# Mutating a minibinder against a DUF424 domain-containing protein

The target is a DUF424 domain-containing protein from Methanosarcinaceae.

Target sequence: MYLKIHKSGNQMIVAVCDRELIGKKLRKGELVVEIAESFYKGEIAPEEKIIEAIANATTANIFGKRAVQCAIDAGLIDPGCIIYIEGIPHAQLYRL

Starting minibinder: GYNITVLSIKIKERRGRRFAEVYVRYEADGERRRYLMIIPVRVARMPDSVIADLAELELSFMQ

This is the structural model for those sequences.
């Protein structure tokens, strides 16, 4: 899984995705969702590091079956709040 | 900036949990695009300017 951490002042924006999803463009109605390299393609990281990053994030964007399941298993996201875009699970987390 | 406009806020409920699907429009590379936020209802009740600032923060790393 790719992990990328973006920082702006105190804010930490975490992007996690399954490796094979990089660069894909997905559609949901008029919405076009790009799994952009600039946002998602960071380091390949172990689950421990991904869990720690999401837990400390101001926001997190999590894309893919493995990435979303990792966050569910760690208790970081609610399975009820997962959406599917072309059958691919996606979750977001906001701590305000 | 990205000239963000909140287009719609849809409240959803699954498995007894409520959340909001928020669609925003933004401008990048001379094009209008859409971004979907999946946020707690509490966040969706904040002013549109707060939601737009949050979207702008995330979008700044997607370009």
């Amino acid at each position: 899984m790719y992990l990328k951490i973006h920082k702006s002042g105190n804010q930490m924006i975490v992007a996690v995705c399954d490796r094979e999803l990089i660069g894909k463009k997905l559609r949901k109605g008029e919405l076009v969702v790009e799994i952009a390299e600039s946002f998602y393609k960071g380091e390949i990281a172990p689950e421990e590091k991904i869990i720690e990053a999401i837990a400390n994030a101001t926001t997190a964007n999590i894309f893919g079956k493995r990435a979303v399941q990792c966050a569910i298993d760690a208790g970081l996201i609610d399975p009820g709040c997962i959406i599917y875009i072309e059958g691919i699970p996606h979750a977001q987390l906001y701590r305000l | 900036g990205y000239n963000i406009t909140v287009l719609s806020i849809k409240i959803k409920e699954r498995r007894g949990r409520r959340f909001a699907e928020v669609y925003v429009r933004y401008e990048a590379d001379g094009e209008r695009r859409r971004y979907l936020m999946i946020i707690p209802v509490r966040v969706a009740r904040m002013p549109d300017s707060v939601i737009a600032d949050l979207a702008e923060l995330e979008l700044s790393f997607m370009q």

All structures and changes in binding described here are computed predictions, not measurements.

## Candidate 1: F61Y

F61Y, in the binder's second helix, ranks worse than the starting design, which remains the reference. Phe61 rests against target His6, Ser8, Ile13 and Phe39. Tyrosine adds a hydrogen bond to the backbone of target Lys7 but loses Ser8, so the new bond may not repay the cost of accommodating a hydroxyl.

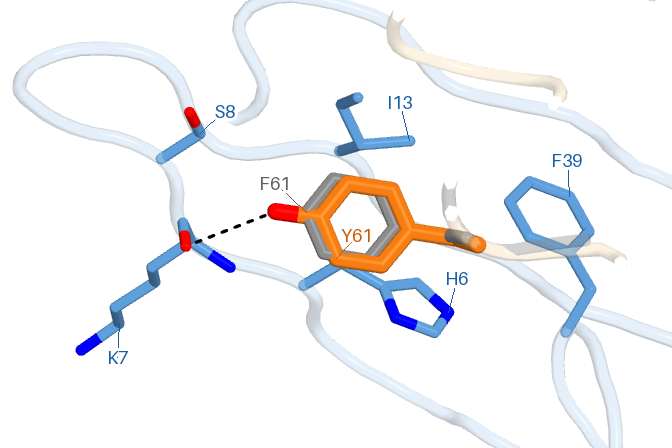
F61Y beside target His6, Lys7, Ser8, Ile13 and Phe39, with the old side chain gray, the new one orange and target residues blue. Here and below, any dashes link polar atoms that lie close in one sampled model; the text follows the consensus of the predictions, so the two can differ.

## Candidate 2: I39L

I39L, in the binder's third strand, is computed to be favorable and becomes the reference. Both isomers lie against target Tyr94, while elsewhere binder Glu21 gains a salt bridge to target Lys28. Moving the side chain's branch point may let the sheet settle more comfortably, though the local contacts show no difference.

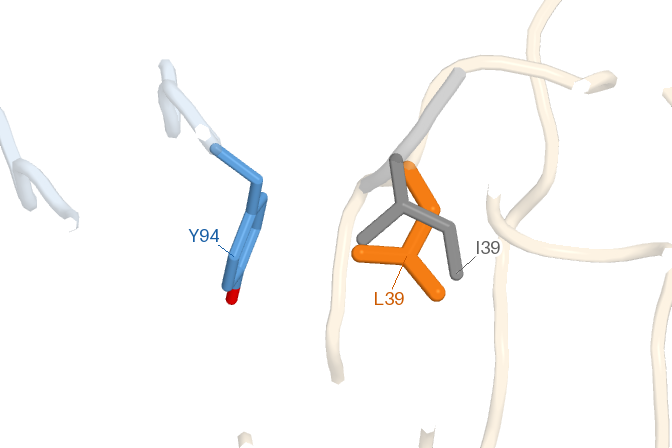
I39L beside target Tyr94.

## Candidate 3: L54K

With L54K in the second helix, the candidate ranks far worse and is dropped. Leu54 contacts target Tyr94 and Leu96, whereas the lysine variant cannot be placed reliably on the target. Burying a charge in this hydrophobic patch is a likely cause.

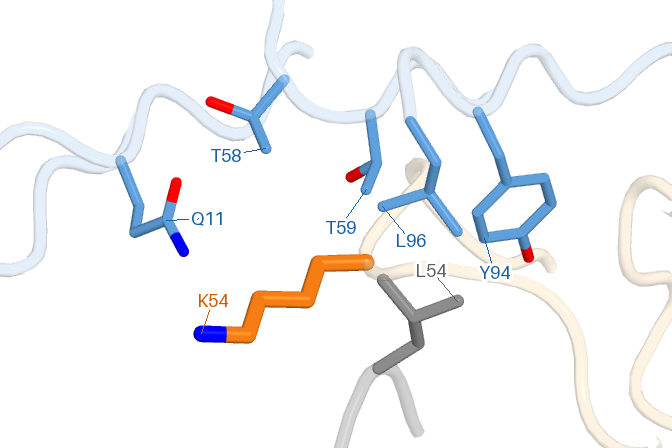
L54K overlaid on the reference pose, with target Gln11, Thr58, Thr59, Tyr94 and Leu96.

## Candidate 4: Y2L, Y23R and E58M

Together, Y2L, Y23R and E58M are computed to be unfavorable, and the reference stands. In the second helix, Met58 still touches target Tyr94 but loses the glutamate's hydrogen bonds to Thr59, Asn61 and Tyr94. In the second strand, Tyr23 lies against target Leu31, while arginine only grazes Lys28 and Leu31. Binder position 2 has no lasting contact either way. Either loss could matter, and their effects cannot be separated.

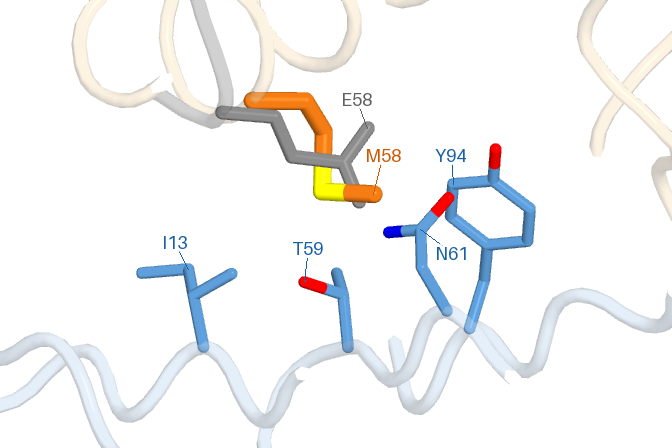
E58M with target Ile13, Thr59, Asn61 and Tyr94.

## Candidate 5: L39F, V50F and F61D

The combination of L39F, V50F and F61D ranks far worse and is discarded. No dependable bound arrangement emerges. In the reference, Leu39 meets target Tyr94, Val50 brushes target Leu96, and Phe61 covers the patch around target Ile13 and Phe39. Crowding by two new rings or a carboxylate on that patch could be responsible.

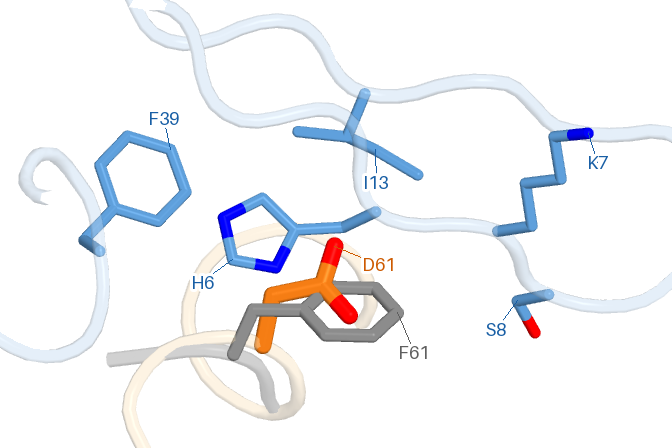
F61D overlaid on the reference pose, with target His6, Lys7, Ser8, Ile13 and Phe39.

## Candidate 6: S60E

S60E, in the second helix, is computed to be strongly favorable and joins I39L in the reference. Serine makes no persistent contact, and glutamate only just reaches target Ser8, so the contacts do not explain a gain this large. Glutamate's greater helix propensity or longer-range electrostatics may contribute.

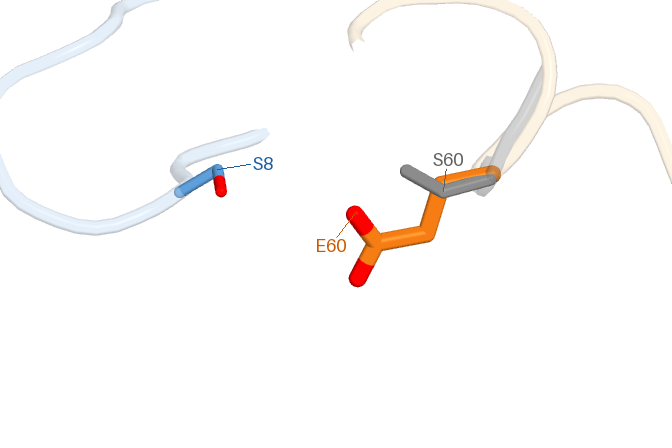
S60E near target Ser8.

## Candidate 7: F19Y

F19Y, in the second strand, leaves the ranking essentially unchanged and is not kept. Either ring sits against target Cys81 and Ile83, and the hydroxyl finds no hydrogen-bond partner on the target.

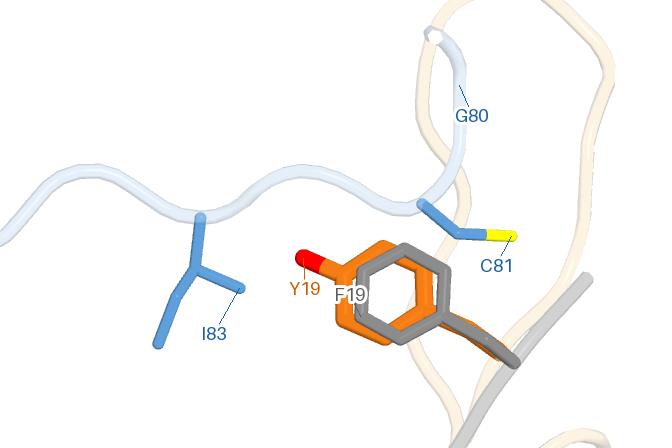
F19Y with target Gly80, Cys81 and Ile83.

## Candidate 8: Y2M, R34V and E58P

The candidate carrying Y2M, R34V and E58P ranks better, and all three mutations enter the reference. In the third strand, Val34 settles against target Leu31, where arginine only skims Glu30 and Leu31. Pro58 trades the hydrogen bonds to target Thr59, Asn61 and Tyr94 for contact with target Phe39. Binder Met2 stays off the interface.

Among other shifts, binder Tyr35 gains a hydrogen bond to target Tyr94, perhaps replacing part of what Glu58 supplies. No single mutation can take the credit, but the glutamate's network appears dispensable in this combination.

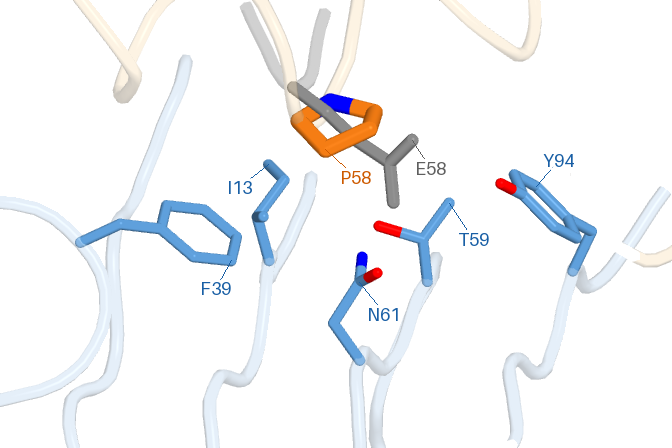
E58P with target Ile13, Phe39, Thr59, Asn61 and Tyr94.

## Candidate 9: P47D

The loop mutation P47D is computed to be neutral, so proline stays. Neither residue engages the target, which plausibly explains the tolerance. A contact regained between binder Leu57 and target Ile13 brings no evident benefit.

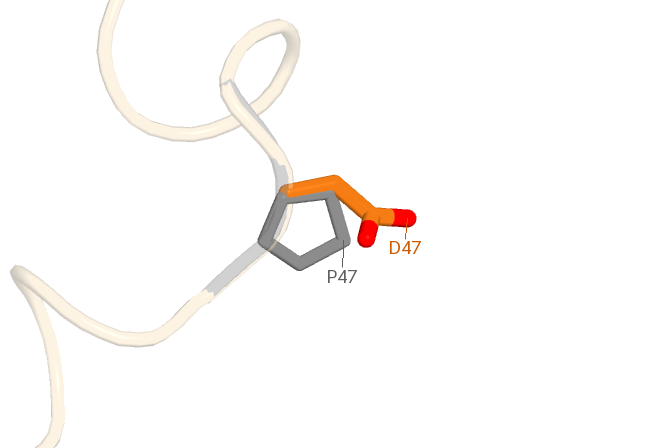
P47D, with no target residue near enough to draw.

## Candidate 10: I38Q

I38Q, in the third strand, ranks worse and is set aside. Ile38 nestles among target Ile83, His90, Ala91 and Gln92, with a backbone hydrogen bond to Gln92. Glutamine preserves that bond but loses His90. Its polar amide probably suits this enclosed site less well than a branched hydrocarbon.

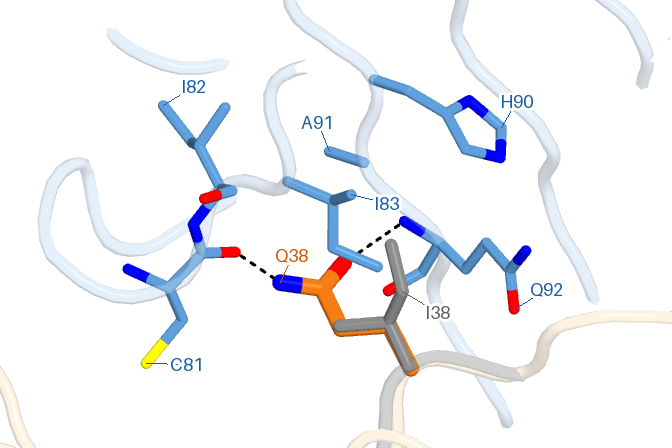
I38Q with target Cys81, Ile82, Ile83, His90, Ala91 and Gln92.

## Candidate 11: E21D

With E21D in the second strand, the candidate ranks level with the reference and is not adopted. The shorter aspartate loses the salt bridge to target Lys28 and most of the contact with target Ile83. The bridge may be worth little, or new contacts from binder Arg14 and Phe19 may compensate.

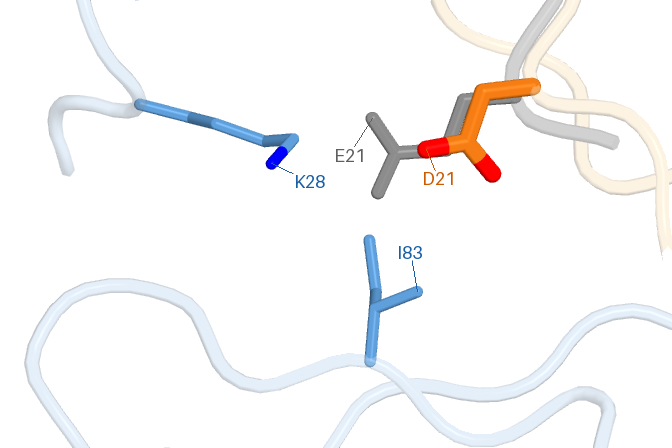
E21D with target Lys28 and Ile83.

## Candidate 12: Y23W

Y23W is computed to be strongly unfavorable, and the reference keeps its tyrosine. Tryptophan extends the contact from target Leu31 to Lys28 and Val33 as well. However, binder Leu36 loses target Lys28 and Leu31, and binder Met46 loses target Leu96. The larger ring seems to gain its contacts at the expense of packing elsewhere.

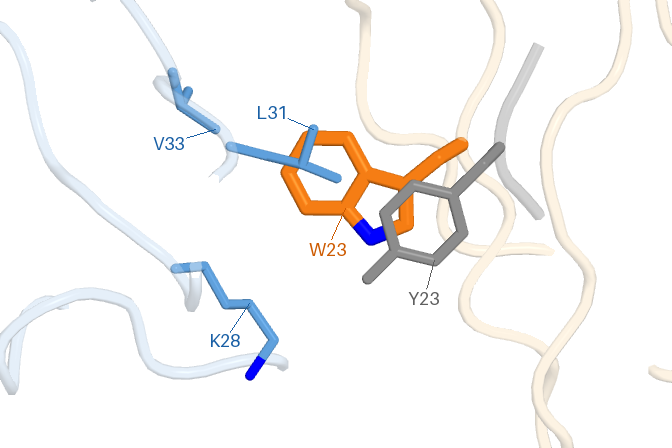
Y23W with target Lys28, Leu31 and Val33.

## Candidate 13: I38Y

I38Y ranks far worse and is rejected. Tyrosine retains the backbone bond to target Gln92 but loses target Ala91. Binder Phe19, Glu21 and Tyr35 also lose their links to target Cys81, Ile83 and Tyr94, respectively, suggesting that the ring is too bulky and displaces the sheet.

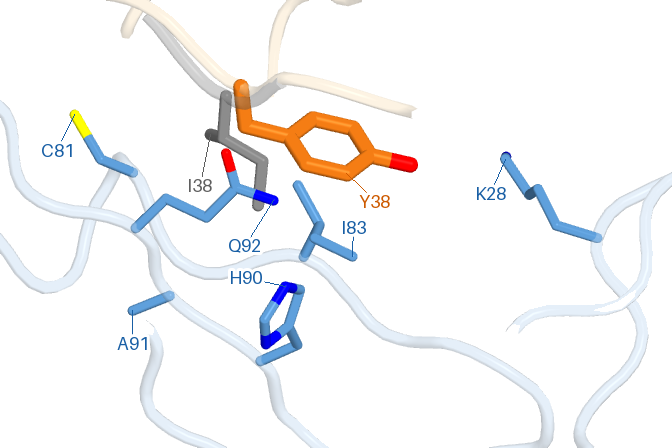
I38Y with target Lys28, Cys81, Ile83, His90, Ala91 and Gln92.

## Candidate 14: R14V, R17E and Y23W

Combining R14V, R17E and Y23W is computed to be highly unfavorable, so none is kept. In the first strand, Val14 gives up the arginine's contact with target Tyr84 and scarcely reaches target Gly80. In the second, Glu17 replaces a salt bridge to target Asp78 with a nearby like charge, while Trp23 still meets target Leu31. Repulsion is plausible, but Y23W alone ranks far worse, so the cost of the other mutations is unknown.

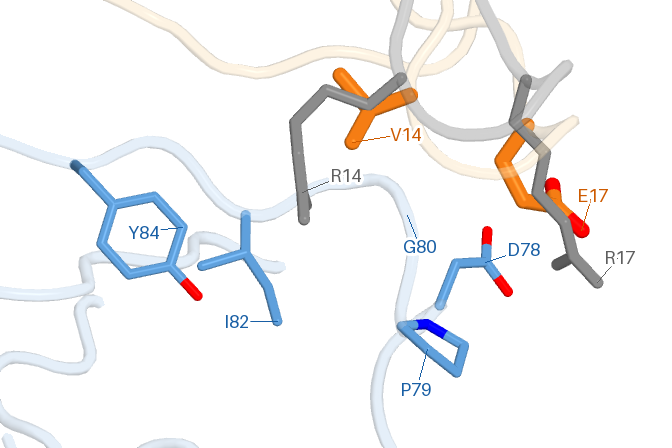
R17E and R14V with target Asp78, Pro79, Gly80, Ile82 and Tyr84.

## Candidate 15: V34R, P58M and E60S

V34R, P58M and E60S together rank worse, leaving the reference in place. Arg34 exchanges contact with target Leu31 for a salt bridge to target Glu30, Met58 meets target Ile13 instead of Phe39, and Ser60 loses the light touch on target Ser8. Undoing the favorable S60E could account for the decline, although this candidate does not isolate it.

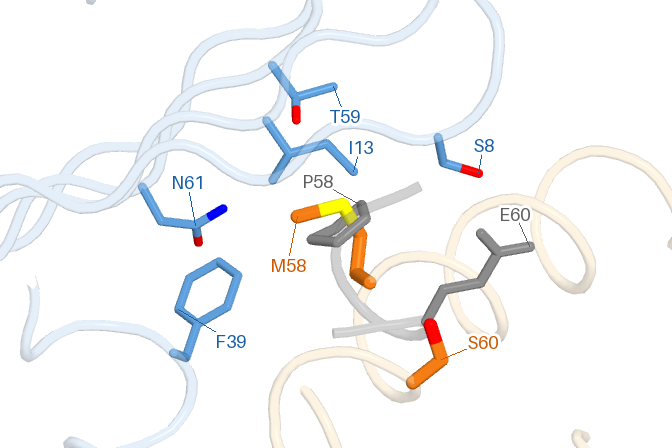
P58M and E60S with target Ser8, Ile13, Phe39, Thr59 and Asn61.

## Candidate 16: L57I

L57I, in the second helix, makes no appreciable difference to the ranking, and leucine stays. Isoleucine keeps target Gln11 and Thr59 and adds Ile13, while binder Leu54 loses target Tyr94. The gain and loss may cancel.

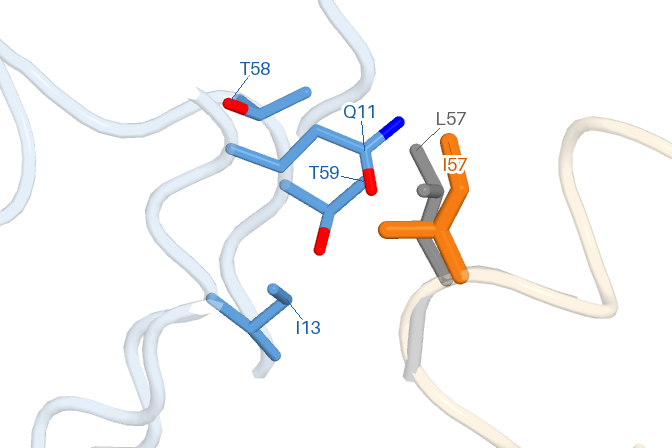
L57I with target Gln11, Ile13, Thr58 and Thr59.

## Candidate 17: I38P

For I38P, the computed effect is strongly unfavorable, and isoleucine is retained. Proline still touches target Ile83 and Gln92 but loses His90, Ala91 and the backbone hydrogen bond to Gln92. Lacking an amide hydrogen, it probably interrupts the pairing between binder and target strands.

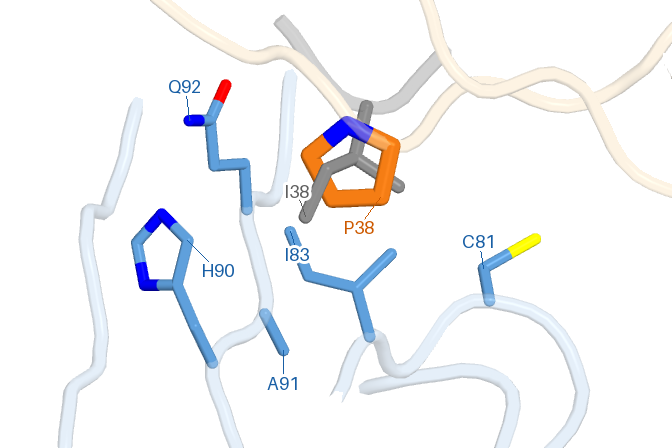
I38P with target Cys81, Ile83, His90, Ala91 and Gln92.

## Candidate 18: R15K, F19Y and E56K

As a group, R15K, F19Y and E56K are computed to be neutral and are not carried forward. Binder positions 15, in a loop, and 56, in the second helix, have no stable target contact before or after. Tyr19 keeps target Cys81 and Ile83, as it does when introduced alone.

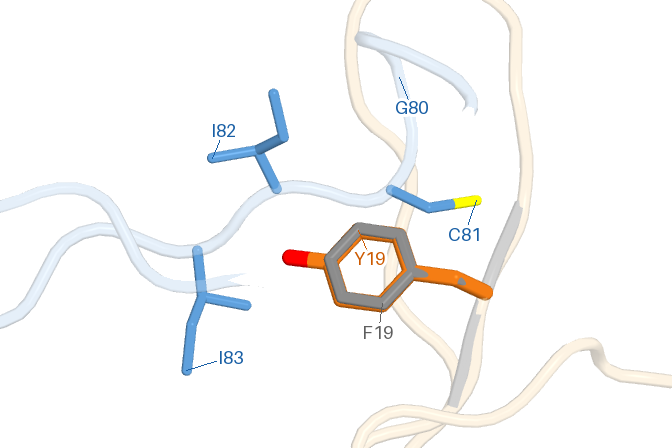
F19Y with target Gly80, Cys81, Ile82 and Ile83.

## Candidate 19: F61S

F61S ranks about the same as the reference, which is unchanged. Serine keeps target His6 and Phe39 but loses Ser8 and Ile13, and binder Pro58 parts from target Phe39. The contacts do not explain this tolerance. The ring appears unnecessary in this background, so the earlier F61Y penalty may reflect a poor fit for tyrosine more than a need for phenylalanine.

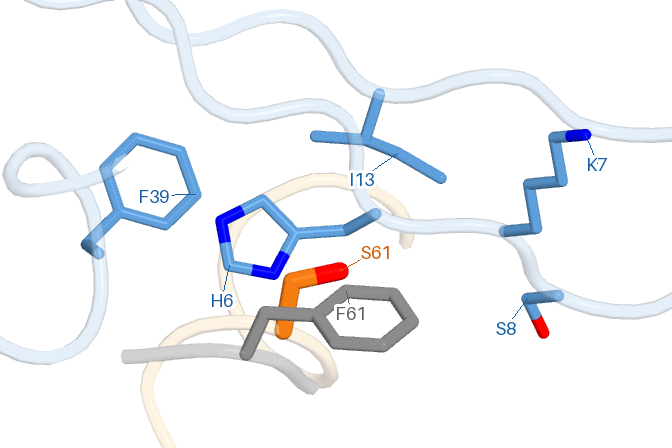
F61S with target His6, Lys7, Ser8, Ile13 and Phe39.

## The final design

The best design is candidate 8, which carries Y2M, R34V, I39L, E58P and S60E. It ranks far better than the start, and its interface is predicted with confidence.

Final sequence: GMNITVLSIKIKERRGRRFAEVYVRYEADGERRVYLMILPVRVARMPDSVIADLAELPLEFMQ

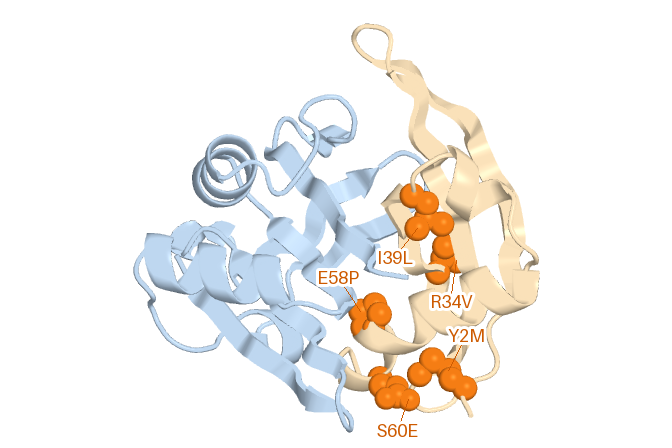
The final complex, with the target pale blue, the binder pale orange and side chains that differ from the start as orange spheres.

## What this target wants from a binder

The predictions favor a binder strand that pairs with target Gln92 through backbone hydrogen bonds from positions 36 and 38. Position 38 does best with a moderately sized hydrophobic side chain: isoleucine outranks glutamine and far outranks tyrosine and proline. Around target Tyr94 and Leu96, the preference is for aliphatic residues, with leucine at binder positions 39 and 54. Beside target Leu31, tyrosine at binder position 23 fares much better than tryptophan.

Glutamate at binder position 60 gives the clearest predicted gain from a single mutation, for uncertain reasons, while Val34 and Pro58 are supported only as part of a group. Binder Arg17 complements target Asp78, though it is never tested alone. Binder positions 19, 21 and 57 accept conservative changes, position 47 accepts aspartate, and position 61 accepts serine, although tyrosine there ranks worse in the starting design.

Above all, the predictions argue against lysine at binder position 54, added bulk at 23 or 38, and proline at 38 in the pairing strand.